User: The target is dihydrolipoamide acyltransferase from Actinomycetota: MGTSDPPIDVRIPHSGLVEEAVVLEWLVDDGQVVEAGVRLVVIELEKINLEIESPASGRIVILVPASDTEVVVGTTIAQIYA

The starting minibinder is: SEEERLLRRAIEILRRINGDDAREFLEAYRNPERNGEMFDIYHRLRKAGKLSEEEAEIFLALFRFVRVRRREARRRQ

Computed backbone of the complex, before any changes:
């Protein structure tokens, strides 16, 4: 009996001081095959633009599109399916 | 103000690329209910490769000022 392998979450990082972020720009397309370390997305976290790199290789599923809407820190914004 | 300077710079950039986008951006800025259209214009041009990293930073900084101002105005209601 096998177990399912869950996808790898891409999350907005916690800073401890910042509660909300903005997803500014996806650098890859939804459904694209990405390698670990590839830049995925630019977010704004308290006046600082941060790039989040892929934590794994696989196909990305984007859950939160780029917009001017604030998103809670710690939110899963994409998943990587190996 | 810093917000006004960023707006003028953003409009200058847009006019170089597409005058219609510059007019739409300014109209969206002046109408708070349409402020999200400012981001939509920026995002389309960024995805099309029409904005450098330096130029993109101007728009992103402007959006931050607008978001903070709108958030503060709603809290006073």
């Amino acid at each position: 009996m096998g177990t399912s392998d869950p996808p790898i979450d891409v999350r907005i990082p916690h800073s401890g001081l910042v509660e909300e972020a903005v997803v500014l720009e996806w650098l890859v397309d939804d459904g694209q095959v990405v390698e670990a370390g590839v830049r995925l997305v630019v977010i704004e976290l308290e006046k600082i633009n941060l790039e989040i790199e892929s934590p794994a290789s696989g196909r990305i599923v984007i859950l939160v599109p780029a917009s001017d809407t604030e998103v809670v820190v710690g939110t899963t914004i994409a998943q990587i399916y190996a | 103000s810093e917000e006004e300077r960023l707006l003028r710079r953003a409009i200058e950039i847009l006019r170089r690329i597409n005058g219609d986008d510059a007019r739409e951006f300014l109209e969206a800025y002046r109408n708070p209910e349409r402020n999200g259209e400012m981001f939509d214009i920026y995002h389309r041009l960024r995805k099309a490769g029409k904005l450098s990293e330096e130029e993109a930073e101007i728009f992103l900084a402007l959006f931050r000022f607008v978001r903070v101002r709108r958030r503060e105005a709603r809290r006073r209601q």

Every structure and binding outcome discussed here is a computational prediction, not a measurement.

The first trial changes binder Phe39 to Met and Arg46 to Lys. What happens?

Expert: Phe39 rests against target Leu24, Ala66, Ser67 and Asp68, while Arg46 forms a salt bridge with target Glu25. Computed binding goes down, so the starting design remains the baseline. The variant has no reliable placement on the target, and either mutation could be responsible.

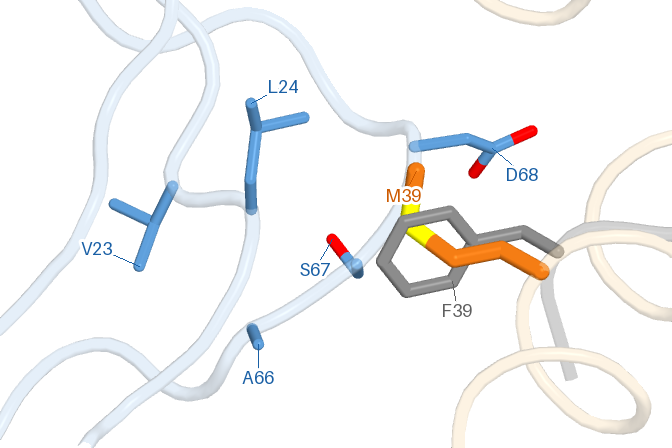
Phe39 to Met near target Leu24, Ala66, Ser67 and Asp68, with the old side chain gray, the new one orange and target residues blue. These views use one predicted model apiece and draw its polar contacts as dashes; the discussion ignores those that don't recur across predictions.

User: What about binder Ala61 to Glu?

Expert: Ala61, in helix 4, has no consistent target contact. Computed binding stays about the same, and the mutation is not kept. Glu61 also lacks a steady partner, which may explain this, although binder Arg74 gains a salt bridge with target Glu70.

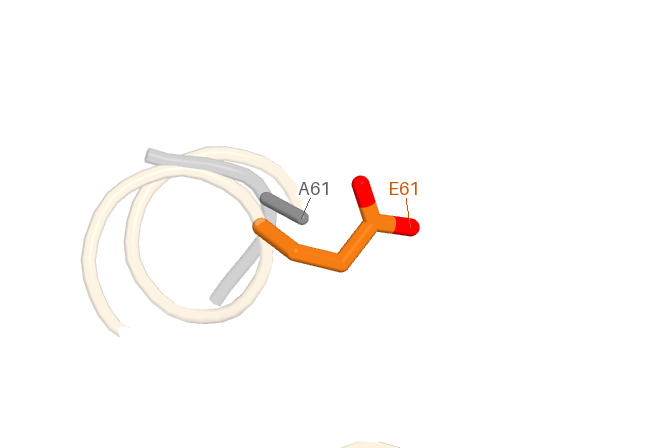
Ala61 to Glu, with no target residue close enough to draw.

User: And binder Lys47 to Arg?

Expert: Lys47, in helix 3, hydrogen-bonds to the backbone of target Trp26. By the model, the variant is about as likely to bind, and Lys47 stays. Its placement is uncertain, so contacts cannot explain the tie.

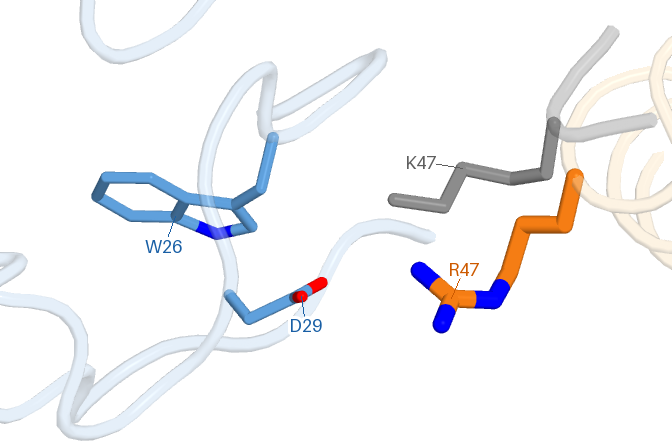
Lys47 to Arg near target Trp26 and Asp29.

User: How do binder Tyr42 to Phe and Arg64 to Ser fare?

Expert: Tyr42 grazes target Glu25, and Arg64 lies against target Glu44 and Lys47, pairing its charge with Glu44. Computed binding drops, and both mutations are discarded. No dependable arrangement emerges; losing either the hydroxyl or the long, charged side chain could matter.

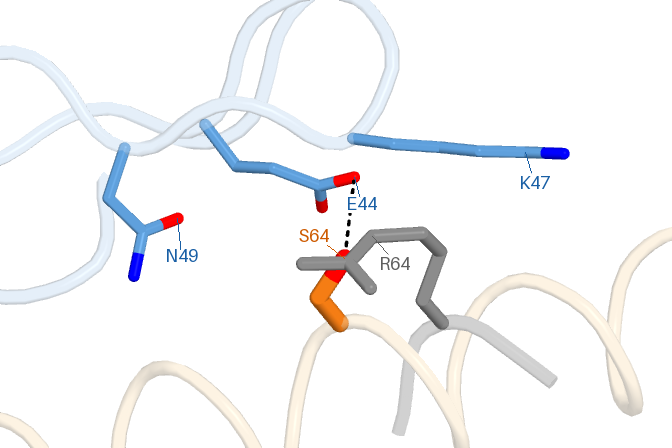
Arg64 to Ser near target Glu44, Lys47 and Asn49.

User: What does binder Arg67 to Phe do?

Expert: Arg67, in helix 4, touches target Val22 and forms a salt bridge with Glu44. The model rates this variant less likely to bind, so the baseline holds. Its contacts are unresolved, but a nonpolar ring plausibly makes a poor partner for Glu44.

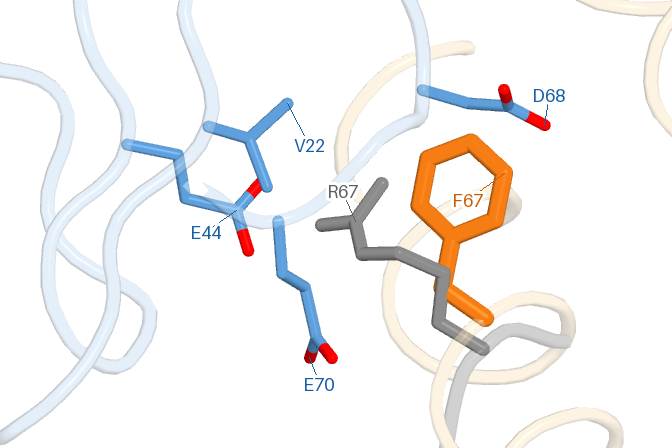
Arg67 to Phe, overlaid on the baseline's pose, near target Val22 and Glu44.

User: Suppose the binder changes Phe39 to Tyr and Leu60 to Arg?

Expert: Both original residues touch target Leu24, Phe39 from helix 3 and Leu60 from helix 4. Computed binding goes down, and the pair is set aside. Without a trustworthy structure, the added hydroxyl and the added charge are both suspects.

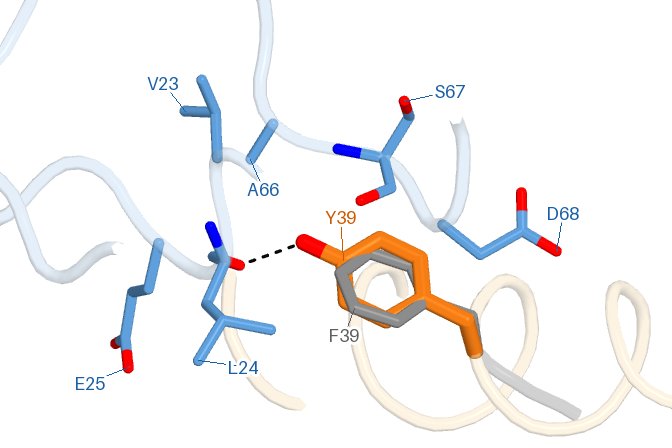
Phe39 to Tyr near target Leu24, Ala66, Ser67 and Asp68.

User: What about binder Tyr42 to Ser with Arg67 to His?

Expert: Tyr42 brushes target Glu25, while Arg67 meets target Val22 and Glu44. This pair is less likely to bind, by the model, and is not kept. The complex is poorly defined, and either shortened side chain might be the cause.

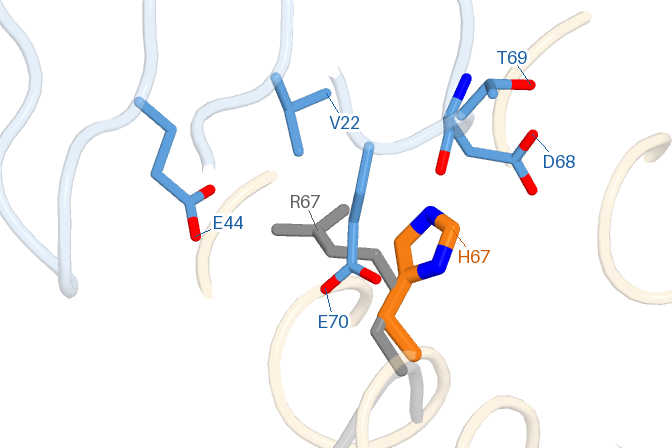
Arg67 to His, overlaid on the baseline's pose, near target Val22, Glu44 and Asp68.

User: And binder Gly36 to Ser with Val68 to Arg?

Expert: Gly36 only skims target Asp68, and binder Val68 has no regular partner. Computed binding goes up, and both mutations enter the baseline. The contacts do not explain why: Ser36 still just skims Asp68, and Arg68 sits near the like charge of target Lys47. Serine favors helices more than glycine does, and arginine more than valine, so either might steady the fold.

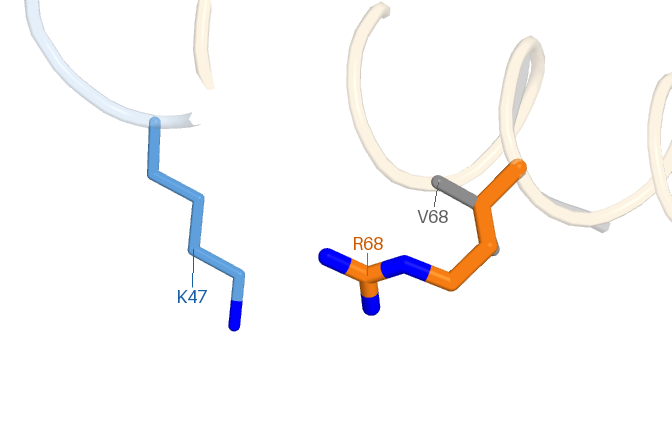
Val68 to Arg near target Lys47.

User: From that baseline, what do binder Leu60 to Asn and Arg64 to Phe do?

Expert: Leu60 contacts target Leu24, and Arg64 contacts target Glu44 and Lys47. Computed binding falls sharply, so neither is kept. No clear placement emerges; the cost may come from lost nonpolar contact at 60, lost charge at 64, or both.

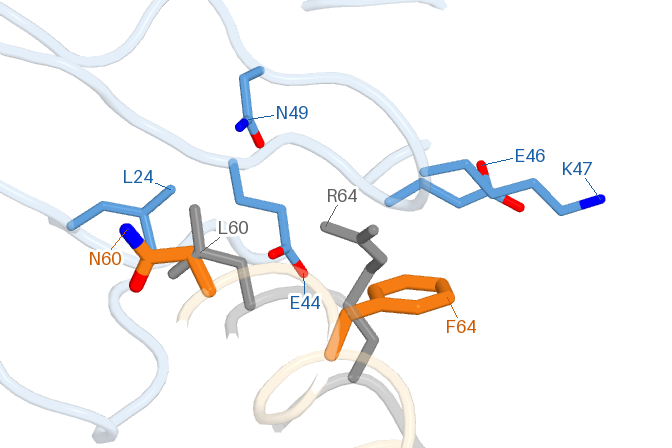
Leu60 to Asn and Arg64 to Phe near target Leu24, Glu44 and Lys47.

User: What about binder Arg64 to Gln alone?

Expert: Arg64 holds a salt bridge with target Glu44. By the model, the variant is far less likely to bind, and arginine stays. The new contacts are uncertain, but this single mutation suggests that a neutral polar group cannot replace arginine's charge or reach.

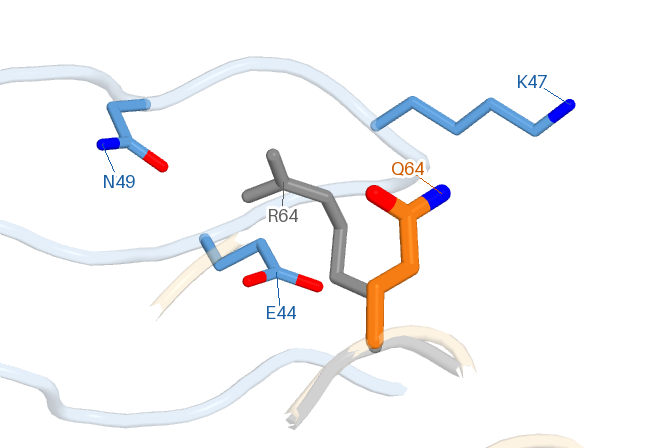
Arg64 to Gln, overlaid on the baseline's pose, near target Glu44, Lys47 and Asn49.

User: How about binder Leu60 to Ile with Arg67 to Phe?

Expert: Leu60 leans on target Leu24, and Arg67 on target Val22 and Glu44. Computed binding goes down steeply, leaving the baseline unchanged. The variant cannot be placed reliably. Phe67 is unfavorable alone and probably contributes, while the share of Ile60 is unknown.

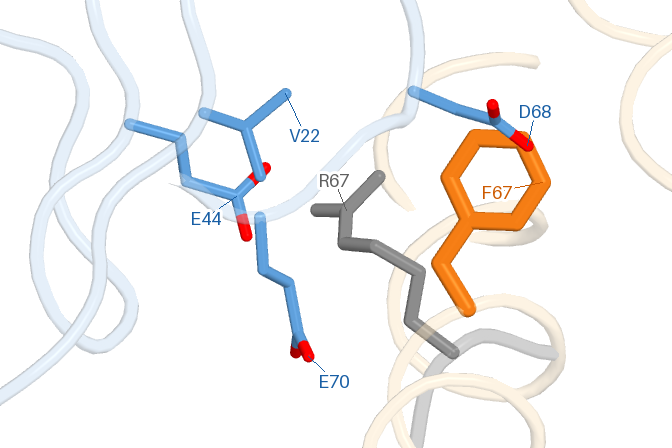
Arg67 to Phe, overlaid on the baseline's pose, near target Val22, Glu44 and Asp68.

User: What happens with binder Phe39 to Leu and Leu60 to Arg?

Expert: Phe39 touches target Leu24, Ala66, Ser67 and Asp68, and Leu60 shares Leu24. Computed binding goes up greatly, and both mutations join the baseline. Leu39 keeps those contacts except Ala66. Arg60 lies along target Leu24 and Val42 and forms a salt bridge with Glu25. Binder Tyr42 now hydrogen-bonds to Glu25, and binder His43 to the Leu24 backbone. Binder Arg64 loses its Glu44 salt bridge, while Arg68 no longer sits close to target Lys47's charge.

Arginine may suit this spot because its stem covers nonpolar residues while its tip reaches an acid. Yet Arg60 fares poorly alongside Tyr39 in the starting design, so any benefit seems to depend on context, perhaps on the smaller Leu39.

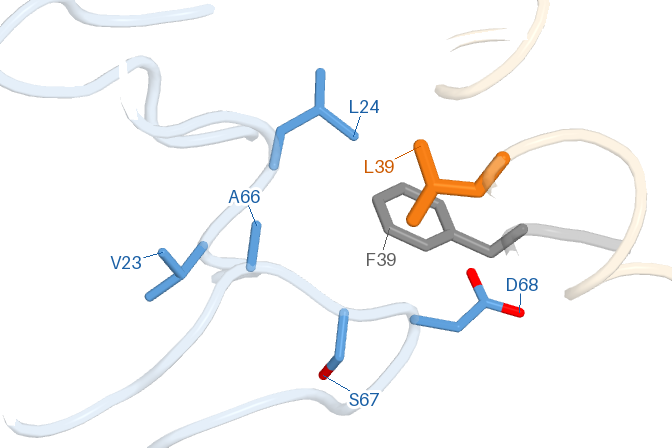
Phe39 to Leu near target Leu24, Ser67 and Asp68.

User: And binder Ser36 to Asn?

Expert: In this baseline, Ser36 sits against target Asp68. The variant is much less likely to bind, by the model, so serine stays. Its geometry is unsettled, but the larger side chain may not fit there.

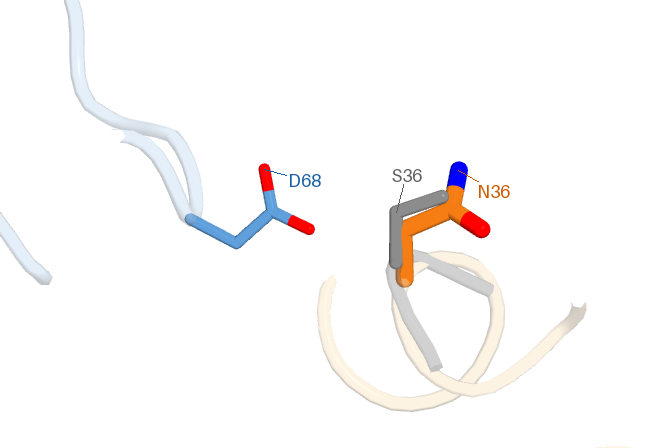
Ser36 to Asn near target Asp68.

User: What about binder Leu39 to Lys with Glu53 to Tyr?

Expert: Leu39 touches target Leu24, Ser67 and Asp68. Glu53 forms a salt bridge with target Arg39, near the like charge of target Glu51. Computed binding drops heavily, and both are rejected. No firm arrangement appears; putting a charge against Leu24 or removing the salt bridge could each hurt.

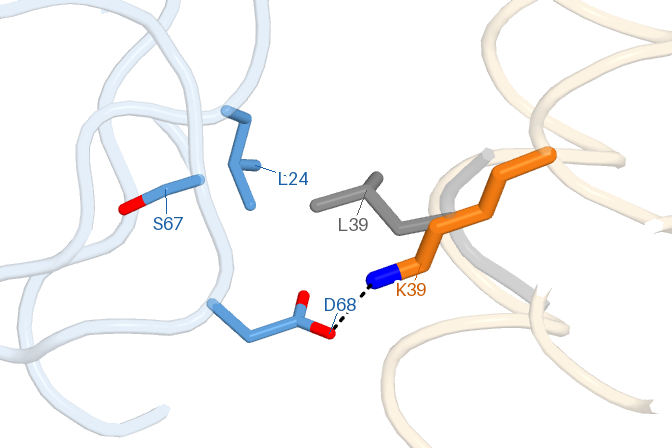
Leu39 to Lys near target Leu24, Ser67 and Asp68.

User: How do binder His43 to Tyr and Arg46 to Asn fare?

Expert: His43 hydrogen-bonds to the target's Leu24 backbone and touches Ala66, while Arg46 pairs with target Glu25. The model makes binding far less likely, so the baseline stands. The new contacts are unclear, though either polar link may be lost.

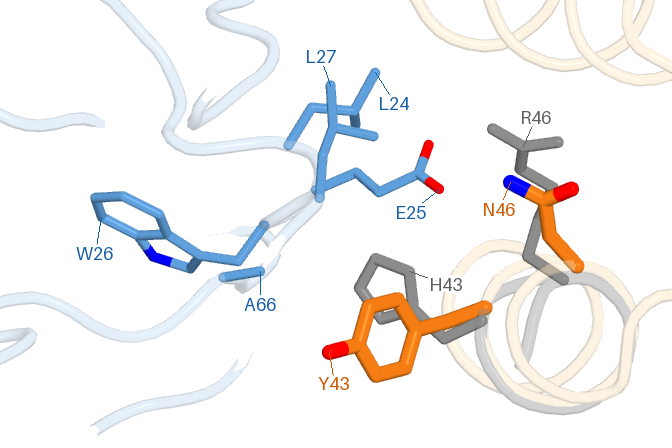
His43 to Tyr and Arg46 to Asn, overlaid on the baseline's pose, near target Leu24, Glu25 and Ala66.

User: And binder Ser36 to Thr with Arg46 to Lys?

Expert: Ser36 meets target Asp68, and Arg46 meets target Glu25. Computed binding goes far down, and neither is retained. The complex is too uncertain to read. Threonine may crowd Asp68, or lysine may lack arginine's hydrogen-bonding geometry despite keeping its charge.

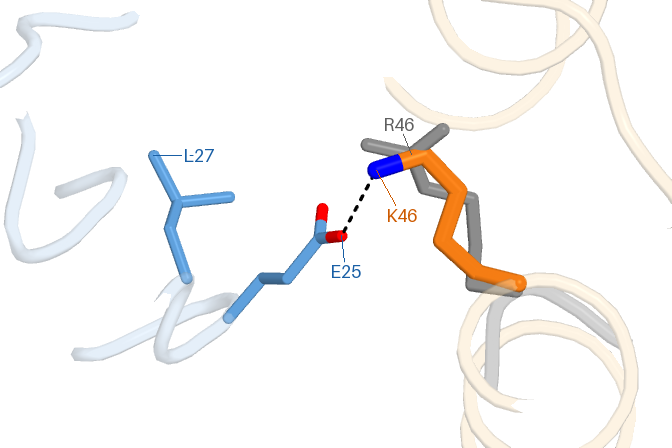
Arg46 to Lys near target Glu25 and Leu27.

User: What does binder Arg67 to His do alone?

Expert: Arg67 now touches target Val22, forms salt bridges with Glu44 and Asp68, and hydrogen-bonds to the Asp68 backbone. By the model, the variant is more likely to bind, and it becomes the baseline. His67 hydrogen-bonds to Glu44 and rests against both acids. Binder Arg70 gains a hydrogen bond to the Asp68 backbone, and binder Arg74 a salt bridge with target Glu20.

Unlike phenylalanine, histidine offers Glu44 a polar partner, and its compactness may leave room for Arg70. Its earlier loss could reflect the accompanying Ser42 or the different baseline.

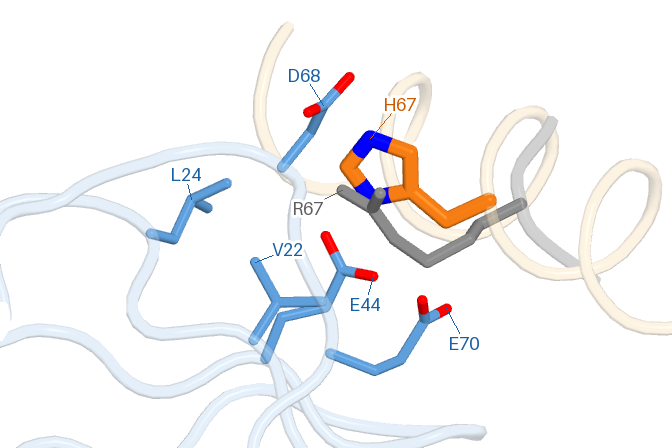
Arg67 to His near target Val22, Glu44 and Asp68.

User: What about binder Arg46 to Asn alone?

Expert: Arg46 lies against target Glu25 in a salt bridge. Computed binding falls a long way, and arginine stays. No convincing placement remains, probably because short, neutral asparagine cannot replace that interaction.

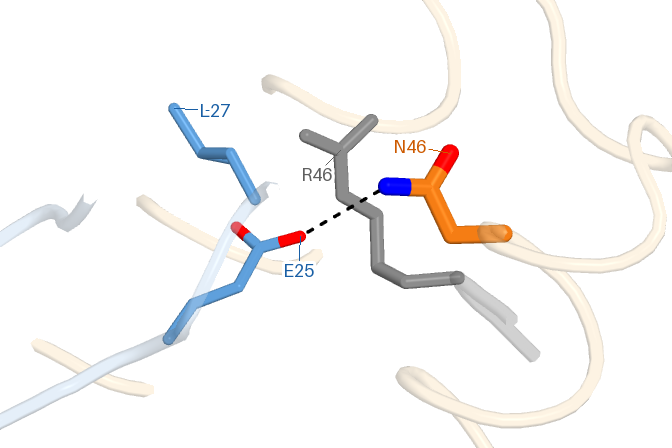
Arg46 to Asn near target Glu25 and Leu27.

User: Which design comes out best, and what does this target want?

Expert: The best carries Gly36 to Ser, Phe39 to Leu, Leu60 to Arg, Arg67 to His and Val68 to Arg, with computed binding far above the start and a confidently predicted interface: SEEERLLRRAIEILRRINGDDAREFLEAYRNPERNSEMLDIYHRLRKAGKLSEEEAEIFRALFRFVHRRRREARRRQ

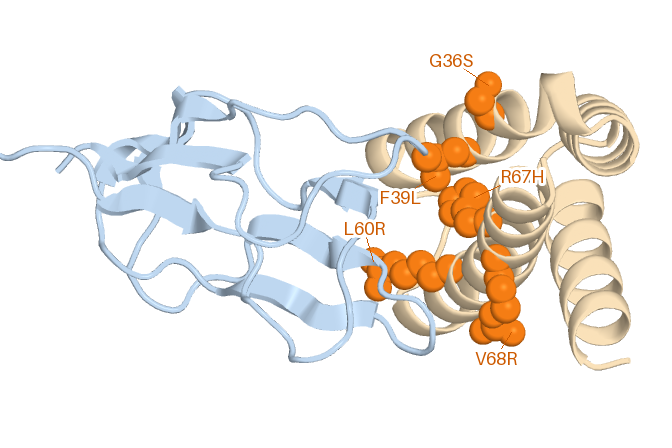
The whole final complex, with the target pale blue, the binder pale orange and the mutated side chains as orange spheres.

The predictions favor a binder whose helices 3 and 4 cover target Leu24 and supply polar partners to the surrounding acids. Binder Leu39, Phe63 and Arg60 cover Leu24, while His43 hydrogen-bonds to its backbone. Binder Tyr42, Arg46 and Arg60 converge on target Glu25.

Single mutations give the clearest support for a small serine at 36, arginine at 46 and 64, and a compact hydrogen-bonding histidine at 67. In the final design, Arg64 hydrogen-bonds to target Asn49 and the target's Lys47 backbone. Leu39 and Arg60 are supported only as a pair. Further salt bridges join binder Lys47 to target Asp29, binder Glu53 to target Arg39, and binder Arg70, Arg71 and Arg74 to the target's acidic Asp68, Glu70 and Glu20.

The predictions disfavor shorter, neutral side chains at 46 or 64, a nonpolar ring at 67 and extra bulk at 36. Variants with Met, Tyr or Lys at 39, or Lys at 46, also fare worse, though always alongside another mutation.